# Designing a minibinder for mannose-1-phosphate guanylyltransferase

Target sequence (a Bacteroidota mannose-1-phosphate guanylyltransferase, possibly one domain): MQSRIMYIEHKTDQNDRGEAWIGMVEFSKSGQTVYFNGHAYKKLKSGGTVGNFYDIESEDEFWISGVKKNRQDRHWAGSGKIKIEKAIIEEYLNIVDFSELDEQHYELGEPDRTDKRKFLEIENEKIE

Starting binder, 81 residues: SALLDAFKARQTELAAKFEESGASLPALKEMRNYVESFVKKILKMPDNGELNMDKEEREDQGEHFYSDFNLEVIRVLKAQQ

Predicted starting complex, target first:
């Protein structure tokens, strides 16, 4: 199972253009599903209206991408801080080559555990 | 960066103009043309340019700007209902 630090943004006009995370995500074996924060997200093949992934339960659209080195992850109209869990901060800082987190742009958060077993059954049914 | 700050400022102006116009087609086109022009500009930049992004990062950023543009259009259209 592959994991990677990525940027995750809820594409909604609520909460200052949606909640945003830097998070350690996990991928399905096919690579089509991303697991993070208690959710499973599937890539939109033809592109979405506002995002590139969708939450398979809520069908809300999300933007999920690799992290950017110049702190330019957040939407240009979004003003909320990016959430990040303490456990991945050092690895994140090494990726983006920062000496420390900037309290103006980041805040600590605790992502929910993702029960991949629940979502693996759903993924297998759709594939078949 | 000064380039990205200028983009954010101008795009914010254009989004406000679009909303104030009652979601008029000319204002929408102006906002879309600016995003499109800016994305083309950053895609042509070198990796060590003003944004300090490699090619993949610039491509992702461009797609994200379109994602943000689409969200603004939807927000304004919903507000007109």
């Amino acid at each position: 199972m592959q994991s990677r630090i990525m940027y995750i943004e809820h594409k909604t006009d609520q909460n200052d253009r949606g909640e945003a995370w830097i998070g350690m995500v996990e991928f399905s074996k096919s690579g089509q599903t991303v697991y993070f924060n208690g959710h499973a997200y599937k890539k939109l093949k033809s592109g979405g209206t506002v995002g590139n992934f969708y939450d398979i339960e809520s069908e809300d659209e999300f933007w999920i991408s690799g992290v950017k080195k110049n702190r330019q992850d957040r939407h240009w109209a979004g003003s909320g801080k990016i959430k990040i869990e303490k456990a991945i901060i050092e690895e994140y800082l090494n990726i983006v080559d920062f000496s420390e987190l900037d309290e103006q742009h980041y805040e600590l958060g605790e992502p929910d555990r993702t029960d991949k077993r629940k979502f693996l059954e759903i993924e297998n049914e759709k594939i078949e | 960066s000064a380039l990205l700050d200028a983009f954010k400022a101008r795009q914010t102006e254009l989004a406000a103009k679009f909303e104030e116009s009652g979601a008029s087609l000319p204002a929408l086109k102006e906002m879309r043309n600016y995003v499109e022009s800016f994305v083309k500009k950053i895609l042509k930049m070198p990796d060590n340019g003003e944004l300090n992004m490699d090619k993949e990062e610039r491509e992702d950023q461009g797609e994200h700007f379109y994602s943000d543009f689409n969200l603004e259009v939807i927000r304004v259209l919903k507000a007109q209902q």

The target site is mostly loops, with strand residues such as E9 and W63. It offers aromatic and nonpolar surfaces at W63, W76 and V50, and charges at K11, D13, R17, K68 and K69. The binder meets it mainly through helix 3, assisted by helix 1.

All structures and binding outcomes here are computed, not measured. Each design changes the running best, initially the starting binder, and is compared with it.

## Design 1

Problem: Is the binder predicted to improve with A to L at position 15?

Solution: It appears not; predicted binding worsens. In helix 1, A15 grazes target W76, but leucine finds no lasting partner. Binder L4, K8 and Q11 lose their contacts with target Q72 and W76, while binder F7 meets target T49, V50 and G51, suggesting that the helix shifts.

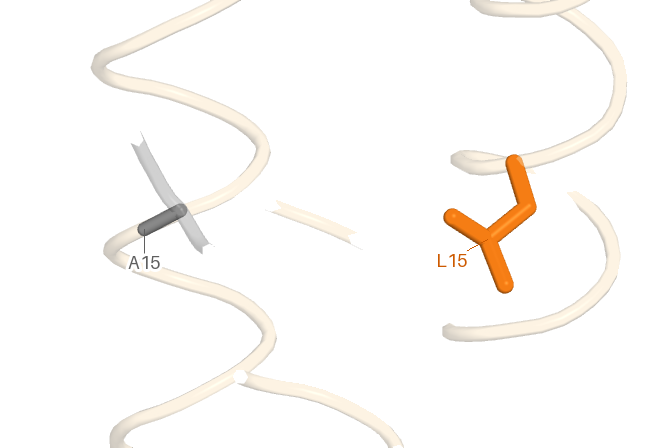
A to L at position 15, with the old binder overlaid on the new pose and no target residue near enough to draw; close-ups show old side chains gray, new ones orange and target residues blue. Throughout, dashed lines are the polar contacts of just the one model drawn; the text goes by what most predictions agree on, which may be fewer bonds.

## Design 2

Problem: Tighter or looser predicted binding after M to L at position 53 and S to L at position 67?

Solution: Much looser, with no reliable placement. Loop residue M53 brushes target K68 and N70, and S67, in helix 3, hydrogen-bonds to target K11 and the V50 backbone. Leucine cannot make those side-chain bonds, but either change could be responsible.

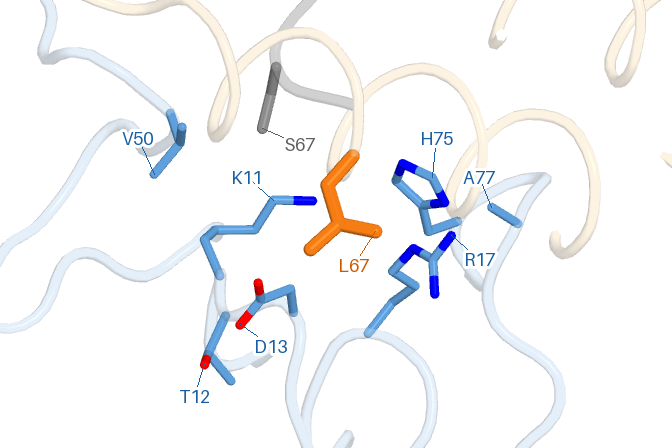
S to L at position 67, overlaid on the earlier pose near target K11, V50 and H75.

## Design 3

Problem: With L to W at position 4 and R to Q at position 75, would the modelled binder hold more firmly?

Solution: No, less firmly. Tryptophan keeps helix 1 against target Q72 and adds a hydrogen bond. In helix 3, glutamine trades arginine's contacts with target D13 and R17 for Q14. Losing a positive charge beside D13 may outweigh the new bond.

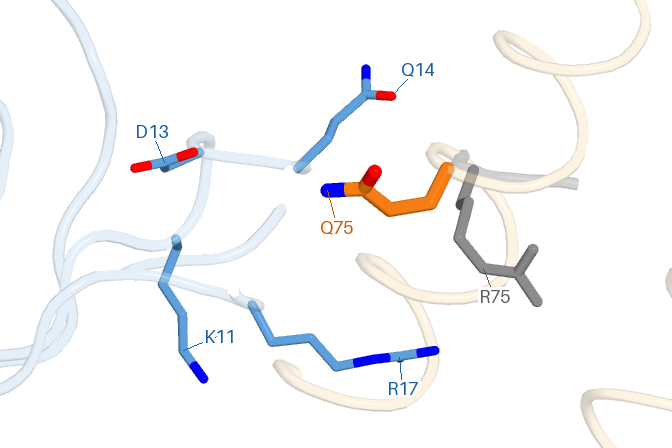
R to Q at position 75, with target D13, Q14 and R17.

## Design 4

Problem: For K to F at position 78, which way does predicted binding move?

Solution: Sharply downward, with no dependable pose. K78, late in helix 3, forms a salt bridge with target D13. Phenylalanine cannot pair with a carboxylate, so this lone change suggests that the bridge matters.

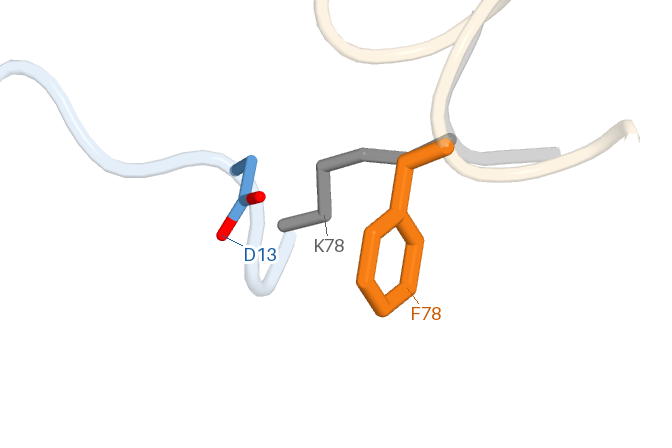
K to F at position 78, with target D13.

## Design 5

Problem: Predict how E to A at position 20 and E to S at position 36 shift affinity.

Solution: Upward; predicted affinity rises. These positions, in helices 1 and 2, have no sustained target contact before or after, so contacts do not explain the gain. Both changes enter the running best.

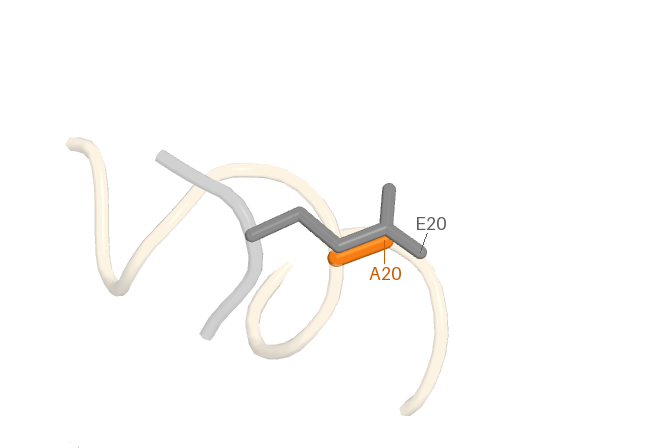
E to A at position 20, with no target residue near enough to draw.

## Design 6

Problem: With K to L at position 41 and S to A at position 67, would the modelled binder lose grip?

Solution: No, its predicted grip tightens. Position 41, in helix 2, stays off the interface. A67 gives up serine's hydrogen bonds and rests against target V50 and W63, plausible partners for a methyl group. Binder F7 also reaches target W76, and the L51 backbone bonds to target N70. Both changes carry forward, though this comparison cannot divide the credit.

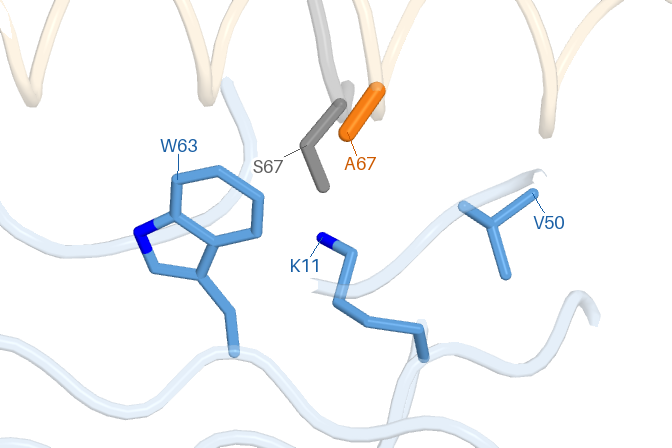
S to A at position 67, with target K11, V50 and W63.

## Design 7

Problem: Do K to T at position 8 and F to R at position 65 improve the modelled binder?

Solution: It appears not; predicted binding worsens greatly and the pose becomes uncertain. K8 hydrogen-bonds to target Q72, and both K8 and F65, in helix 3, lie against target W76. Shortening one and charging the other may leave that ring poorly covered.

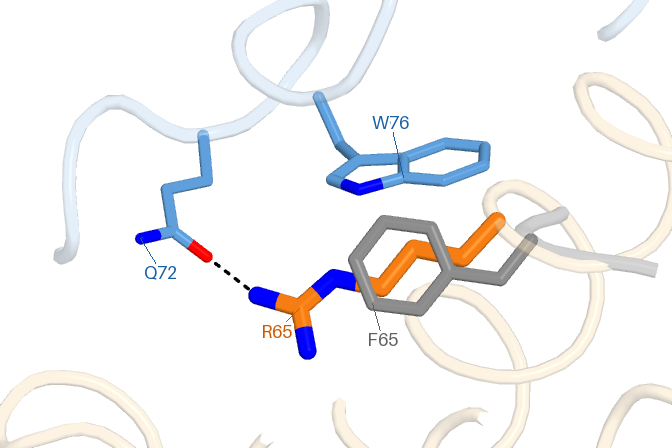
F to R at position 65, with target Q72 and W76.

## Design 8

Problem: Tighter or looser predicted binding after Q to L at position 61 and R to L at position 75?

Solution: Looser. L61, in helix 3, keeps glutamine's contact with target K68. L75 touches target D13 and R17, removing the like-charge pairing with R17 but offering D13 no positive charge. Binder L51 and E57 also lose hydrogen bonds to target N70 and K69.

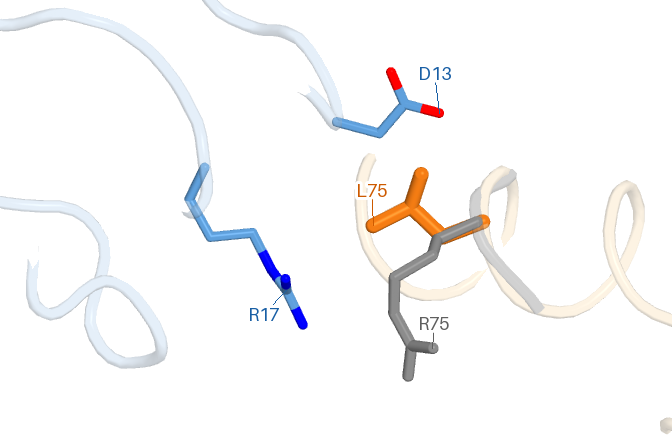
R to L at position 75, with target D13 and R17.

## Design 9

Problem: Given Q to M at position 11 and E to G at position 72, would the modelled binder hold more firmly?

Solution: No, far less firmly. Methionine preserves the contact with target W76. Glycine loses E72's salt bridge to target R17 and its contacts with H75 and W76, and may destabilize helix 3, making it the likelier cause.

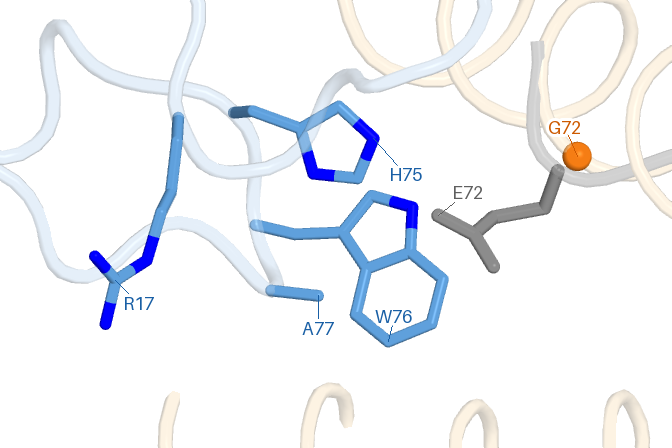
E to G at position 72, with target R17, H75 and W76.

## Design 10

Problem: For Q to L at position 61 with R to D at position 75, which way does predicted binding move?

Solution: Steeply downward. L61 only skims target K68. D75 loses arginine's contact with target D13 and sits near target D16, while binder E72 loses its bridge to R17. Design 8 differs only at position 75 and suffers less, suggesting repulsion from this acidic loop.

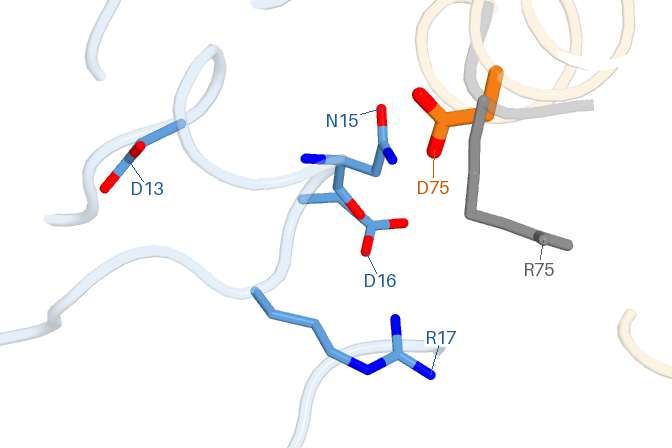
R to D at position 75, with target D13, D16 and R17.

## Design 11

Problem: Predict how E to I at position 57 and F to M at position 65 shift affinity.

Solution: Downward; predicted affinity drops. Isoleucine, in helix 3, still touches target K68 but loses glutamate's salt bridge and hydrogen bond to K69. Methionine hardly reaches target W76, which phenylalanine lies against. Either loss could matter.

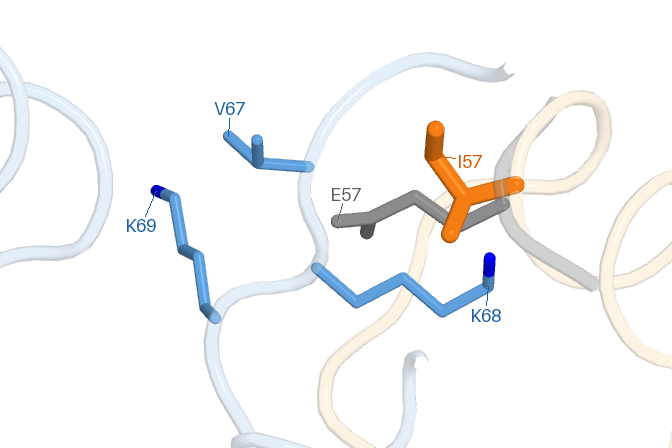
E to I at position 57, with target K68 and K69.

## Design 12

Problem: With A to Y at position 67 and F to I at position 69, would the modelled binder lose grip?

Solution: No, its predicted grip stays about the same, and the running best stands. Tyrosine keeps target V50 and W63, spreads along G48 to G51, and hydrogen-bonds to the G48 backbone. I69, in helix 3, meets target W76 more fully than phenylalanine. Contacts lost by binder L4, F7 and K8 may offset these gains.

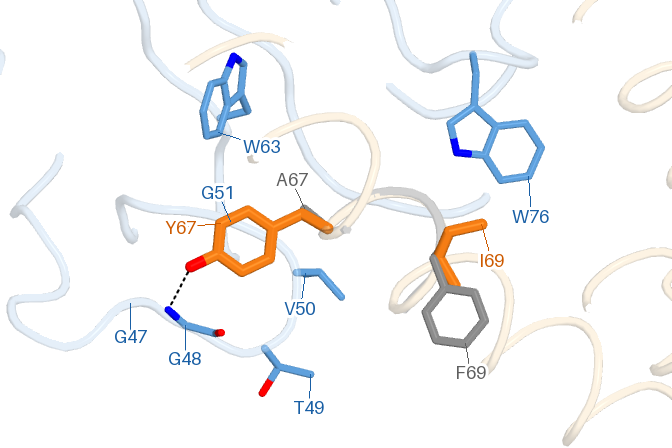
A to Y at position 67 and F to I at position 69, with target G48, V50, W63 and W76.

## Design 13

Problem: Is the binder predicted to improve with D to S at position 54 and L to Y at position 71?

Solution: It appears not; predicted binding is much worse. Loop position 54 loses a marginal contact with target K69. In helix 3, tyrosine keeps leucine's target partners K11, T12, D13 and V50, and adds backbone hydrogen bonds to T12 and D13. Yet binder L51, M53 and E57 lose contacts with target N70 and K69, perhaps because the larger ring displaces the binder.

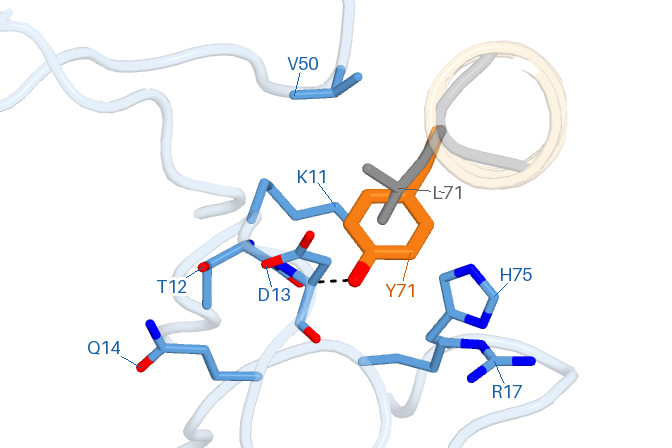
L to Y at position 71, with target K11, T12, D13 and V50.

## Design 14

Problem: Tighter or looser predicted binding after Q to S at position 11 and L to A at position 71?

Solution: Far looser. Serine still touches target W76. Alanine keeps target V50 and meets D16, but loses K11, T12 and D13, probably because it cannot fill leucine's space.

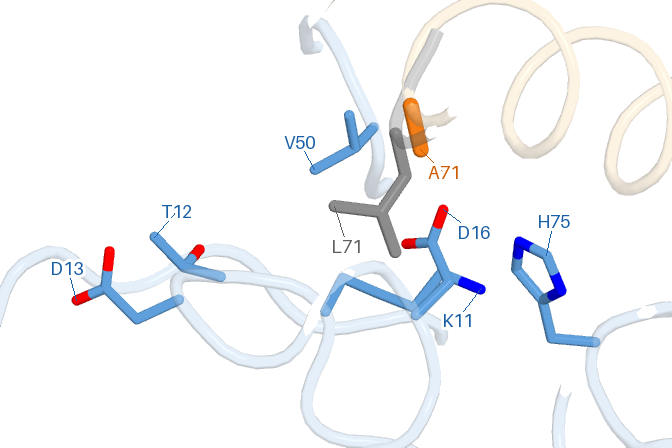
L to A at position 71, with target K11, T12, D13, D16 and V50.

## Design 15

Problem: With K to N at position 8 and N to L at position 70, would the modelled binder hold more firmly?

Solution: No, much less firmly. N8 stays against target W76, but its hydrogen bond moves from Q72 to the W76 backbone. L70, in helix 3, cannot make asparagine's bond to the target T49 backbone and only brushes that loop. Both lost bonds may contribute.

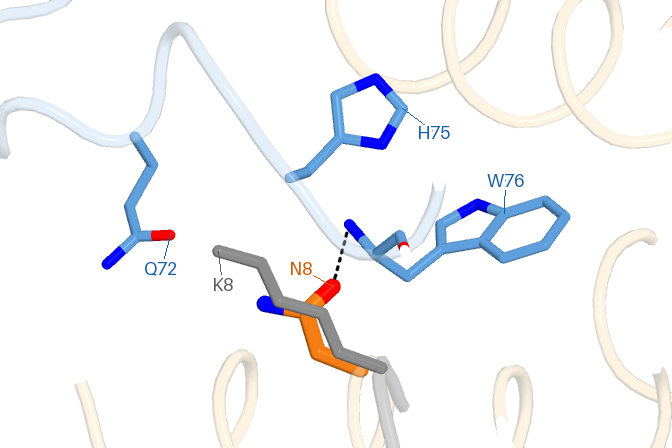
K to N at position 8, with target Q72, H75 and W76.

## Design 16

Problem: For A to S at position 67, which way does predicted binding move?

Solution: Downward. Serine regains its bonds to target K11 and the V50 backbone, but binder L51 and M53 lose contacts with target N70 and K68. This reversal isolates alanine's advantage, which may come from how the whole binder settles.

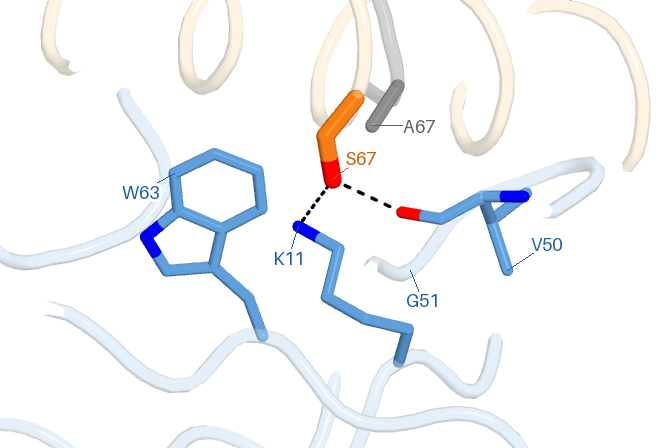
A to S at position 67, with target K11, V50 and W63.

## Design 17

Problem: Predict how L to A at position 71 and E to M at position 72 shift affinity.

Solution: Downward; predicted affinity falls steeply, and no trustworthy pose emerges. Alanine lacks leucine's reach toward target K11, T12 and D13, and methionine cannot form glutamate's salt bridge to R17. Both probably weaken the same patch.

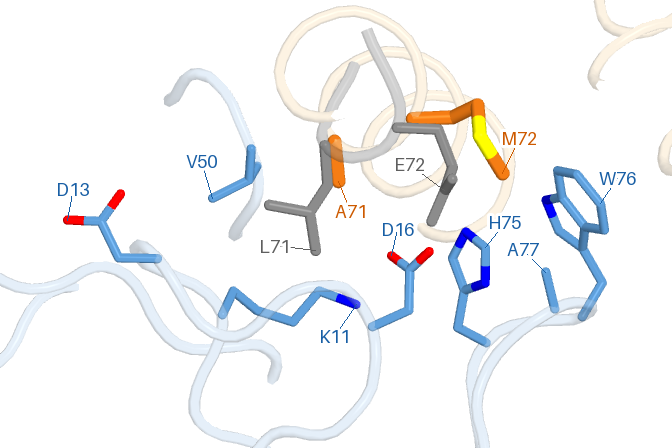
L to A at position 71 and E to M at position 72, with target K11, D13, V50, H75 and W76.

## Design 18

Problem: With A to L at position 15 in the current running best, would the modelled binder lose grip?

Solution: No, its predicted grip tightens, and the change stays. Leucine now lies against target W76, which alanine only grazes, plausibly adding nonpolar cover. Binder H64 and E72 gain hydrogen bonds to the target D73 backbone and H75. Design 1 shows the opposite outcome, so the benefit depends on the intervening changes.

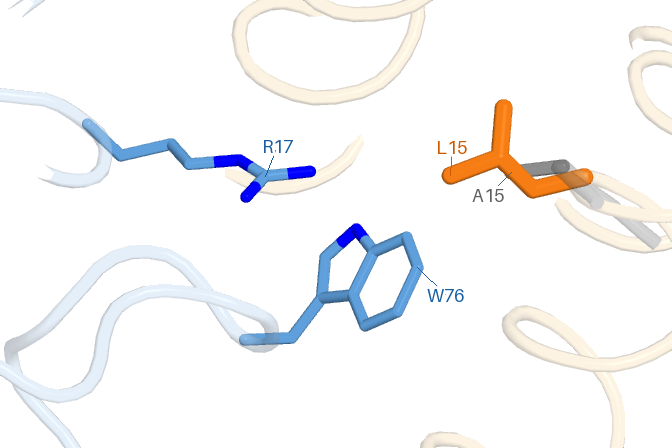
A to L at position 15, with target R17 and W76.

## What this target wants

Design 18 is the overall best, with a confidently modelled interface and far better predicted binding than the start. It carries L15, A20, S36, L41 and A67.

Final sequence: SALLDAFKARQTELLAKFEASGASLPALKEMRNYVSSFVKLILKMPDNGELNMDKEEREDQGEHFYADFNLEVIRVLKAQQ

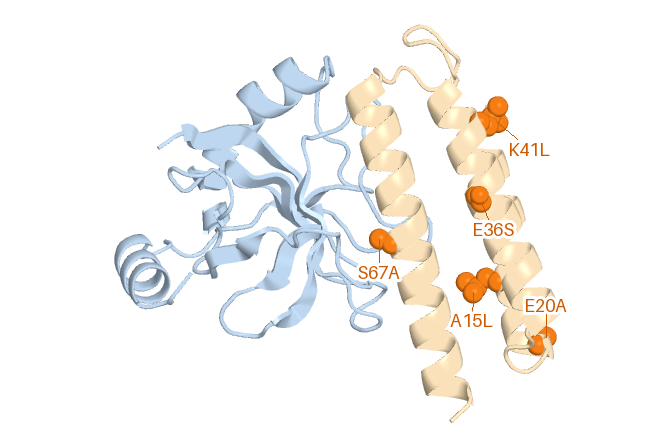
The final complex, with the target pale blue, the binder pale orange and side chains that differ from the start as orange spheres.

The predictions favor surrounding target W76 with nonpolar surface from binder F7, L15, F65 and the stems of K8 and Q11. Against target V50 and W63, they prefer alanine to serine at binder position 67, though tyrosine is tolerated alongside I69. Leucine fits position 71, where both smaller and larger replacements fare badly in paired changes.

They also favor keeping polar partners matched: binder K78 and R75 near target D13, E72 with target R17, E57 by target K69, and N70 with the target T49 backbone. Binder D60, H64 and D68 contact target K68, W63 and K11 respectively, but go untested.

The predictions argue against stripping those polar side chains, placing an acid at position 75, or adding local contacts at the expense of the distant contacts with target K69 and N70. Because most changes come in pairs, the clearest evidence concerns binder positions 15, 67 and 78.